# Reading a minibinder interface on a pyridoxamine 5'-phosphate oxidase family protein

The binder covers a mixed surface, where aromatic and aliphatic side chains lie beside charged residues and exposed backbone. The target is a pyridoxamine 5'-phosphate oxidase family protein from an Acidimicrobiia bacterium, and the binder is a helical protein of 87 residues. Every structure and effect on binding described here comes from computation, not experiment.

Target sequence: MTWDDFVQGARQVSWLVFVGTSQPNGRPHVAPVAPGFTDHTIWFATRTGSRKFRNLSENPMVAFHWPVGGTEGPGELFARGRAKLHTALEDRQRLWSAGVLPYDLAGFFGSPETPDLAFVETAVEHASILGPDFQRRTYRP

Starting binder: SDFYEDFLKDAGLDDDEVEEFASELYDVVSDVRESLKNGDDSSEKSLYERAVSIFKKILEALKKKDDPVSIKIVTDFKEFFLSIFFD

All swaps are in the binder, and target residues are marked as such. Each trial is built on and compared with the parent sequence, the best design up to that point.

## Trial 1

Asp87, the binder's last residue, forms a salt bridge with target Lys52, hydrogen-bonds to target His29 and rests against target Ser50. Does the p.Asp87Gly variant enhance binding?

Result: No, it is predicted to reduce binding. Glycine only grazes target Arg47 and Ser50, and binder Ser83 also loses its hydrogen bond to target Lys52. Removing the acidic side chain probably costs the tail its anchor.

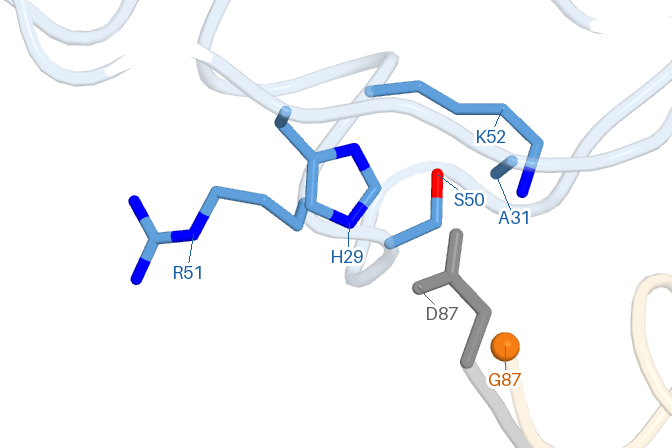
p.Asp87Gly near target His29, Ser50 and Lys52, with the old side chain gray, the new one orange and target residues blue. Throughout, dashed lines are the polar contacts of just the one model drawn; the text counts only contacts that most of the models share.

## Trial 2

In helix 1, Phe3 lies against target Asp104 and Phe108, and Tyr4 hydrogen-bonds to the target Gly107 backbone. Phe85, in helix 4, meets target Arg47 and Phe108. Would p.Phe3Val, p.Tyr4His and p.Phe85Met together loosen the binder's grip?

Result: Yes, its predicted grip loosens sharply, and no reliable binding pose emerges. Shrinking three aromatics may strip too much packing from around target Phe108, but no single swap can be blamed.

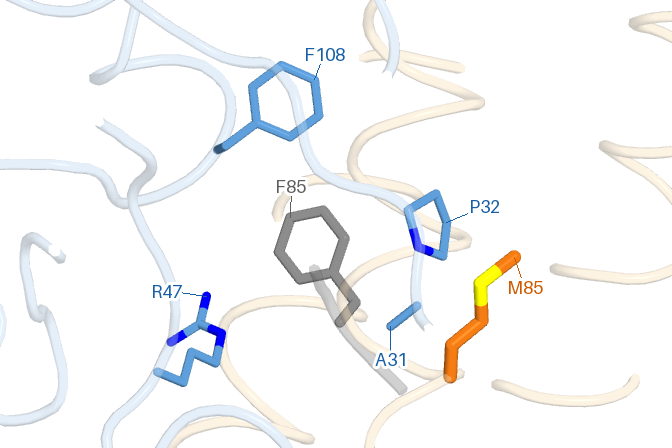
p.Phe85Met, overlaid on the parent pose, near target Arg47 and Phe108.

## Trial 3

Leu36, in helix 2, leans on target Arg47. Ser83, in helix 4, touches target Pro32 and hydrogen-bonds to its backbone and to target Lys52. Is the variant with p.Leu36His and p.Ser83Asp predicted to bind more strongly?

Result: Yes, it appears to, and it becomes the parent sequence. His36 keeps the contact with target Arg47. Asp83 stays against target Pro32 and gives up its hydrogen bonds for a salt bridge with target Lys52, while Asp87 releases target His29. The new charge pair plausibly helps, though histidine may contribute.

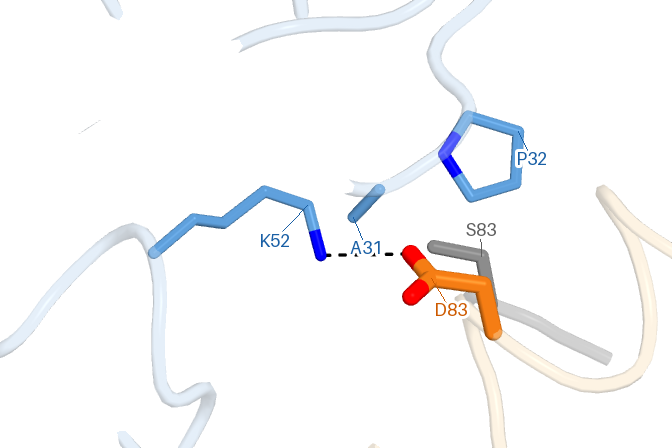
p.Ser83Asp beside target Pro32 and Lys52.

## Trial 4

Leu8, in helix 1, has no lasting contact with the target. In which direction does p.Leu8Ala shift affinity?

Result: Downward; predicted affinity drops steeply, and the model cannot place the binder with confidence. Interface contacts do not explain this. Leucine may support the binder's own fold, filling space that alanine leaves empty.

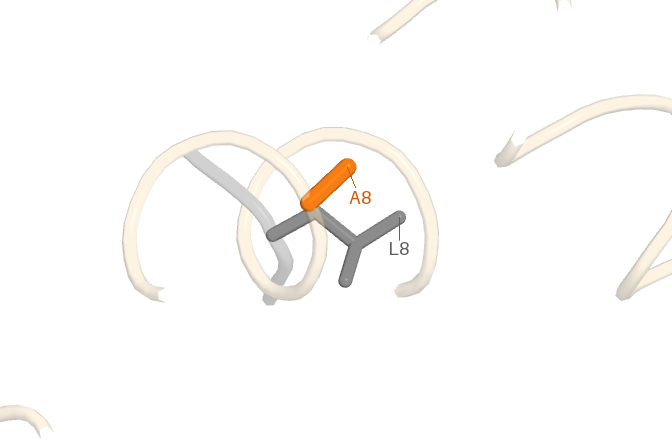
p.Leu8Ala, overlaid on the parent pose, with no target residue close enough to draw.

## Trial 5

Tyr4 and helix 2's Arg33 hydrogen-bond to the backbone of target Gly107 and Phe108, respectively. Asp87 now engages target Arg47, Ser50, Arg51 and Lys52. How would binding shift with p.Tyr4Glu, p.Arg33Asp and p.Asp87Leu?

Result: It would likely weaken greatly, and the pose becomes uncertain. Acids are poor substitutes for hydrogen-bond donors facing backbone carbonyls, and leucine cannot form a salt bridge. Any of these changes could be responsible.

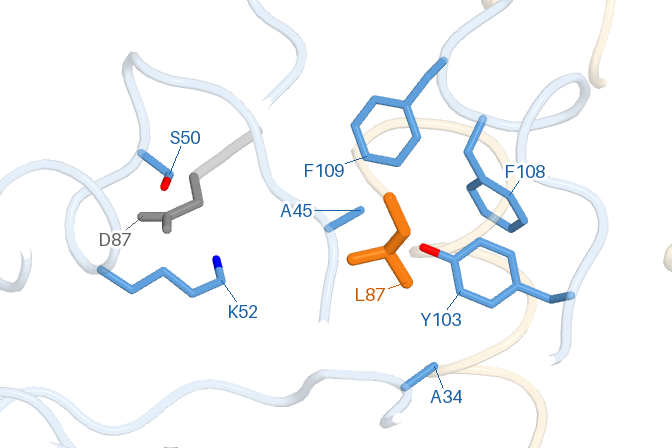
p.Asp87Leu, overlaid on the parent pose, with target Ser50, Lys52 and Phe108.

## Trial 6

Phe80, in helix 4, sits among target Trp15, Val33, Ala34, Tyr103 and Phe108. Phe3 touches target Asp104 and Phe108, and Asp87 pairs with target Lys52. Would p.Phe3Asp, p.Phe80Leu and p.Asp87Glu make the binder better?

Result: Probably not; it looks far worse. Leu80 keeps its neighbors and adds target Leu16, but Asp3 brings a negative charge close to target Asp104. Glu87 loses the salt bridge, and His36 leaves target Arg47. The acidic swaps are the likelier culprits, with Glu87 suggesting that reach matters as well as charge.

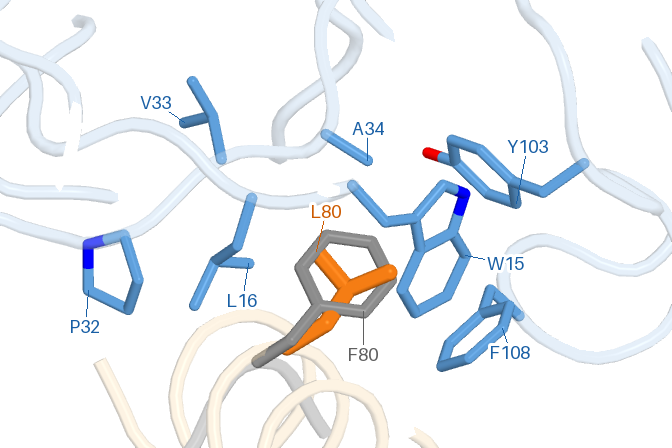
p.Phe80Leu among target Trp15, Leu16, Val33, Tyr103 and Phe108.

## Trial 7

Phe80 occupies the hydrophobic patch beside target Trp15. Ile84 contacts target Phe108 and Phe109, its backbone hydrogen-bonded to target Arg47, and Phe85 touches target Phe108. Do p.Phe80Val, p.Ile84Leu and p.Phe85Met enhance binding?

Result: Yes, predicted binding improves, and all three enter the parent sequence. Leu84 and Met85 preserve their predecessors' contacts. Val80 trades target Tyr103 and Phe108 for Leu16 and Pro32, while binder Phe3 reaches target Tyr103 and binder Val29 reaches target Phe108. The nonpolar face may fit better as a whole; individual contributions are unresolved.

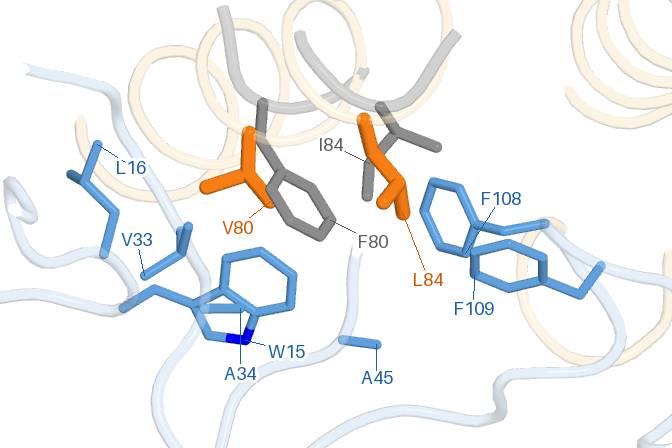
p.Phe80Val and p.Ile84Leu with target Trp15, Val33, Phe108 and Phe109.

## Trial 8

Glu79 and Asp83, a turn apart in helix 4, both touch target Pro32, and Asp83 pairs with target Lys52. Would a variant with p.Glu79Ile and p.Asp83Val lose grip?

Result: Yes, its modelled grip loosens greatly. Ile79 adds target Leu16, but Val83 retains only target Pro32. Binder Val29 loses target Phe108, and Asp87 loses its backbone bond to target Arg47. The missing salt bridge may outweigh any added packing.

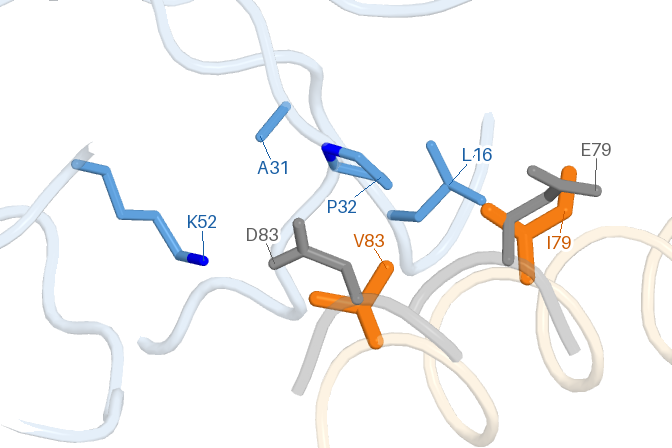
p.Glu79Ile and p.Asp83Val near target Leu16, Pro32 and Lys52.

## Trial 9

Arg33 bonds to the target Phe108 backbone and lies along target Phe109, while His36 meets target Arg47. Asp76, in helix 4, hydrogen-bonds to target Ser14 and touches target Leu16. Are p.Arg33Leu, p.His36Tyr and p.Asp76Asn predicted to strengthen binding?

Result: No, the variant appears to bind far more weakly, without a trustworthy pose. Leucine cannot supply arginine's hydrogen bond, although a bulkier residue 36 or an uncharged residue 76 could also matter.

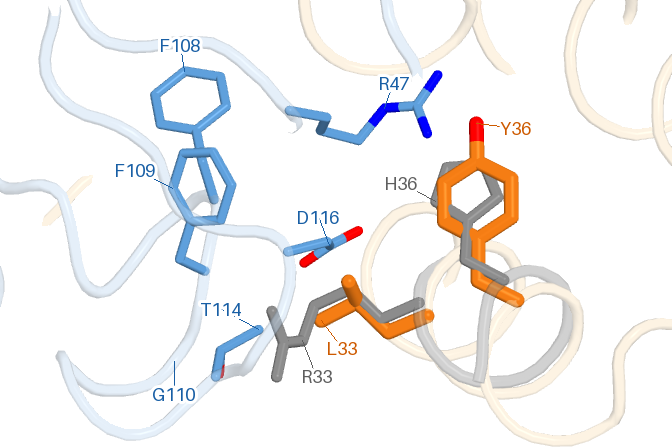
p.Arg33Leu and p.His36Tyr, overlaid on the parent pose, near target Arg47, Phe108 and Phe109.

## Trial 10

Phe3 now rests on target Tyr103 and Asp104. Which way does p.Phe3Glu shift affinity?

Result: Downward; affinity likely falls a long way, and no convincing complex forms. Glutamate probably both sacrifices nonpolar packing and repels target Asp104, echoing Asp3 in trial 6.

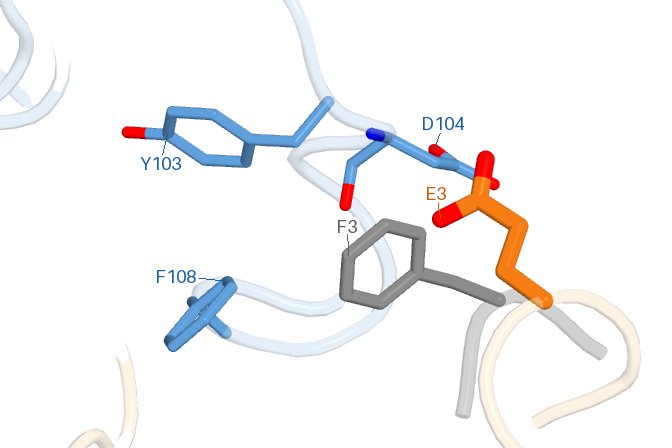
p.Phe3Glu, overlaid on the parent pose, near target Tyr103, Asp104 and Phe108.

## Trial 11

Phe3 touches target Tyr103 and Asp104, Val80 nestles between target Trp15 and Val33, and Leu84 meets target Phe108 and Phe109. How would binding shift with p.Phe3Tyr, p.Val80Gln and p.Leu84His?

Result: It would likely weaken severely, leaving the binder's position unresolved. Each swap adds polarity, and burying polar groups against hydrophobic residues is costly. That may explain the loss, without singling out a position.

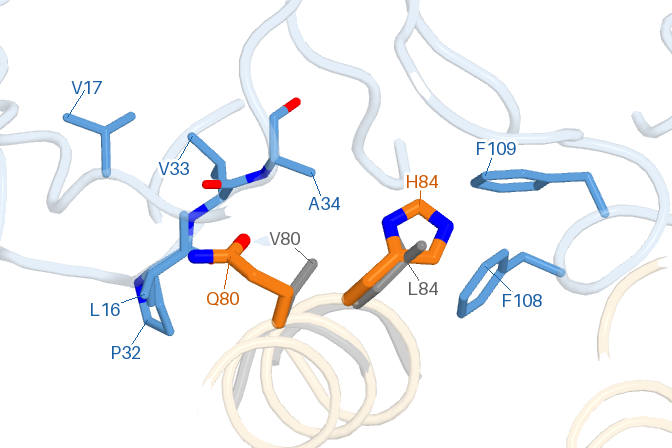
p.Val80Gln and p.Leu84His, overlaid on the parent pose, with target Leu16, Val33, Phe108 and Phe109.

## Trial 12

Phe3 contacts target Tyr103 and Asp104, Arg33 bonds to the target Phe108 backbone, and helix 4's Phe86 merely brushes target Arg47. Would p.Phe3Val, p.Arg33Phe and p.Phe86Leu improve the binder?

Result: Probably not; it looks much worse, with no dependable pose. As in trials 5 and 9, arginine's hydrogen-bond donor is removed. That makes position 33 a recurring suspect, though it never changes alone.

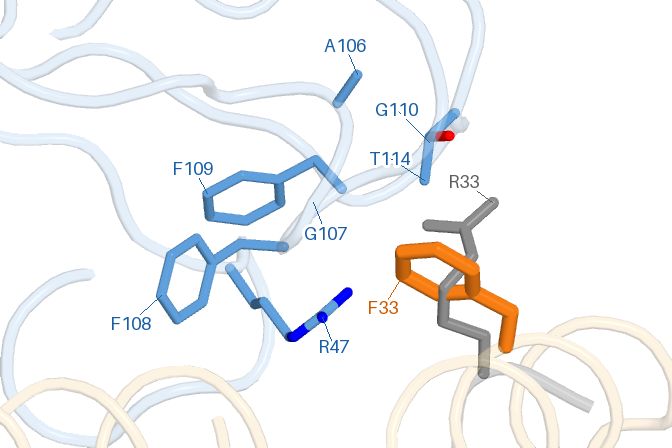
p.Arg33Phe near target Gly107, Phe108 and Phe109.

## Trial 13

Phe3 lies on target Tyr103 and Asp104, Glu79 on target Pro32, and Val80 on the patch around target Val33. Do p.Phe3Val, p.Glu79Asp and p.Val80Phe enhance binding?

Result: Yes, computed binding improves, giving a new parent sequence. Val3 contacts target Tyr103 and Phe108, Asp79 hardly reaches target Pro32, and the restored Phe80 regains target Tyr103 and Phe108. Binder Tyr4 also gains target Phe108. A small residue 3 may complement a large residue 80. Valine is evidently tolerated here, which casts suspicion on its companion swaps in trials 2 and 12.

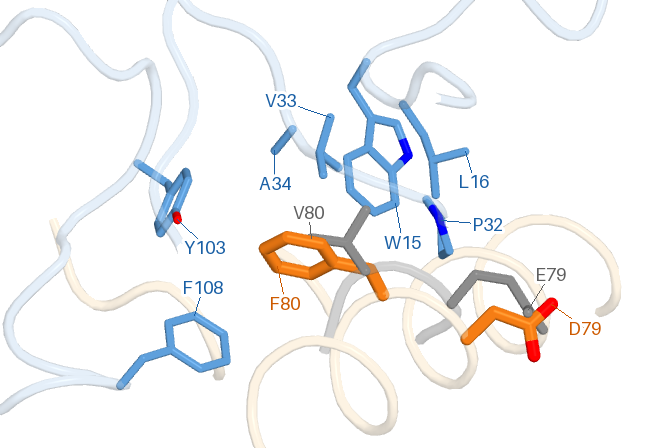
p.Val80Phe and p.Glu79Asp with target Trp15, Pro32, Tyr103 and Phe108.

## Trial 14

Asp83 touches target Pro32 and pairs with target Lys52, while Phe86 skims target Arg47. Would p.Asp83Arg and p.Phe86His loosen the grip?

Result: Yes, the expected grip is far looser, and the model settles on no clear pose. Arginine would turn attraction to target Lys52 into repulsion. Losing Phe86 could also disturb the binder's fold.

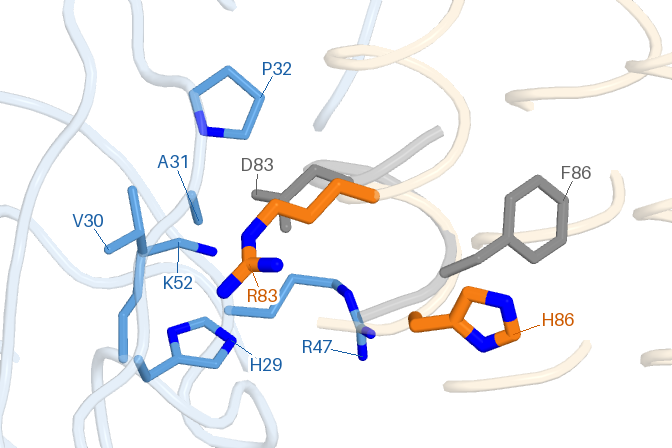
p.Asp83Arg and p.Phe86His, overlaid on the parent pose, near target Pro32, Arg47 and Lys52.

## Trial 15

Asp83 and Asp87 both pair with target Lys52, and Leu84 sits against target Phe108 and Phe109. Is the variant with p.Asp83Asn, p.Leu84Ala and p.Asp87His predicted to bind more strongly?

Result: No, it appears far weaker and cannot be positioned reliably. Neutralizing the acids while trimming the leucine probably undermines charge pairing and packing together.

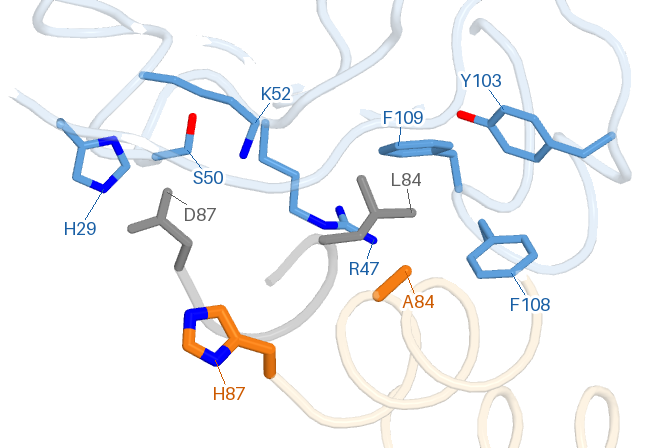
p.Leu84Ala and p.Asp87His with target Lys52, Phe108 and Phe109.

## Trial 16

Asp76 rests on target Trp15 and Leu16, Asp79 grazes target Pro32, and Asp83 pairs with target Lys52. In which direction do p.Asp76Lys, p.Asp79Ser and p.Asp83Ile shift affinity?

Result: Downward; predicted affinity drops sharply, with no credible pose. Helix 4 sheds considerable negative charge, and position 83 again loses the means to pair with lysine. Either could contribute.

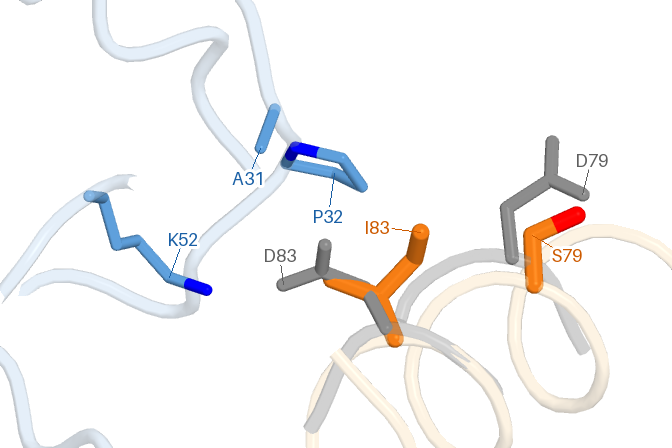
p.Asp83Ile and p.Asp79Ser near target Ala31, Pro32 and Lys52.

## Trial 17

Asp79 makes only slight contact with target Pro32. How would binding shift if the binder took on p.Asp79Ile?

Result: It would probably strengthen, and the swap is kept. Ile79 fits against target Leu16, Phe18 and Pro32, apparently covering nonpolar surface that aspartate leaves unused. This suggests that p.Asp83Val, rather than Ile79, drives the loss in trial 8, although the parent sequences differ.

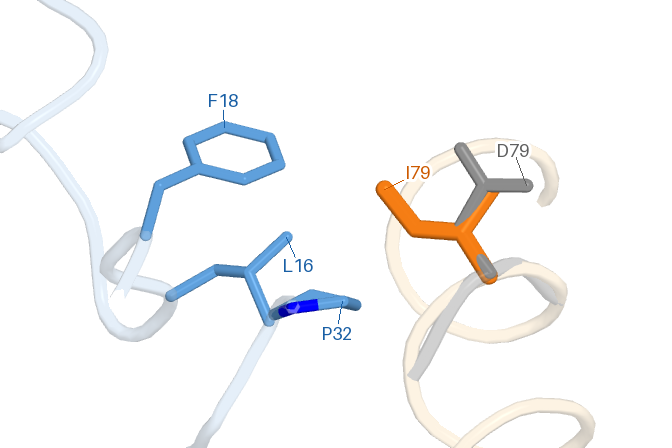
p.Asp79Ile beside target Leu16, Phe18 and Pro32.

## What the target wants from a binder

Trial 17 gives the best design, with a confidently modelled interface and far better predicted binding than the start. It carries p.Phe3Val, p.Leu36His, p.Glu79Ile, p.Ser83Asp, p.Ile84Leu and p.Phe85Met.

Final binder: SDVYEDFLKDAGLDDDEVEEFASELYDVVSDVRESHKNGDDSSEKSLYERAVSIFKKILEALKKKDDPVSIKIVTDFKIFFLDLMFD

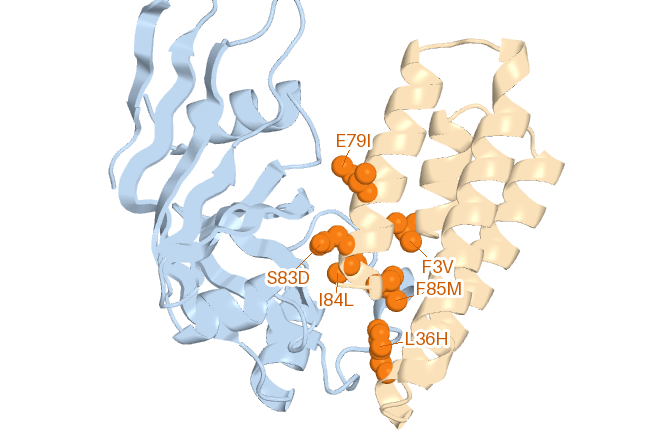
The final complex, with the target pale blue, the binder pale orange and side chains that differ from the start as orange spheres.

The predictions favor a hydrophobic face on helix 4. Binder Ile79 covers target Leu16, Phe18 and Pro32, and binder Phe80 spans target Trp15 to Phe108, though valine also serves at 80 alongside Phe3. Binder Val3, Val29, Phe77, Phe81, Leu84 and Met85 gather around target Phe108.

At the edges, they favor aspartates at binder positions 83 and 87 for target Lys52, with binder Tyr4 and Arg33 bonding to the target backbone at Gly107 and Phe108. Support for Tyr4, Arg33 and Asp83 comes only from combined swaps.

The predictions argue against an acid at binder position 3, removing the Asp87 side chain and, less certainly, polar residues at 80 and 84. They also favor keeping binder Leu8, despite its lack of steady contact with the target.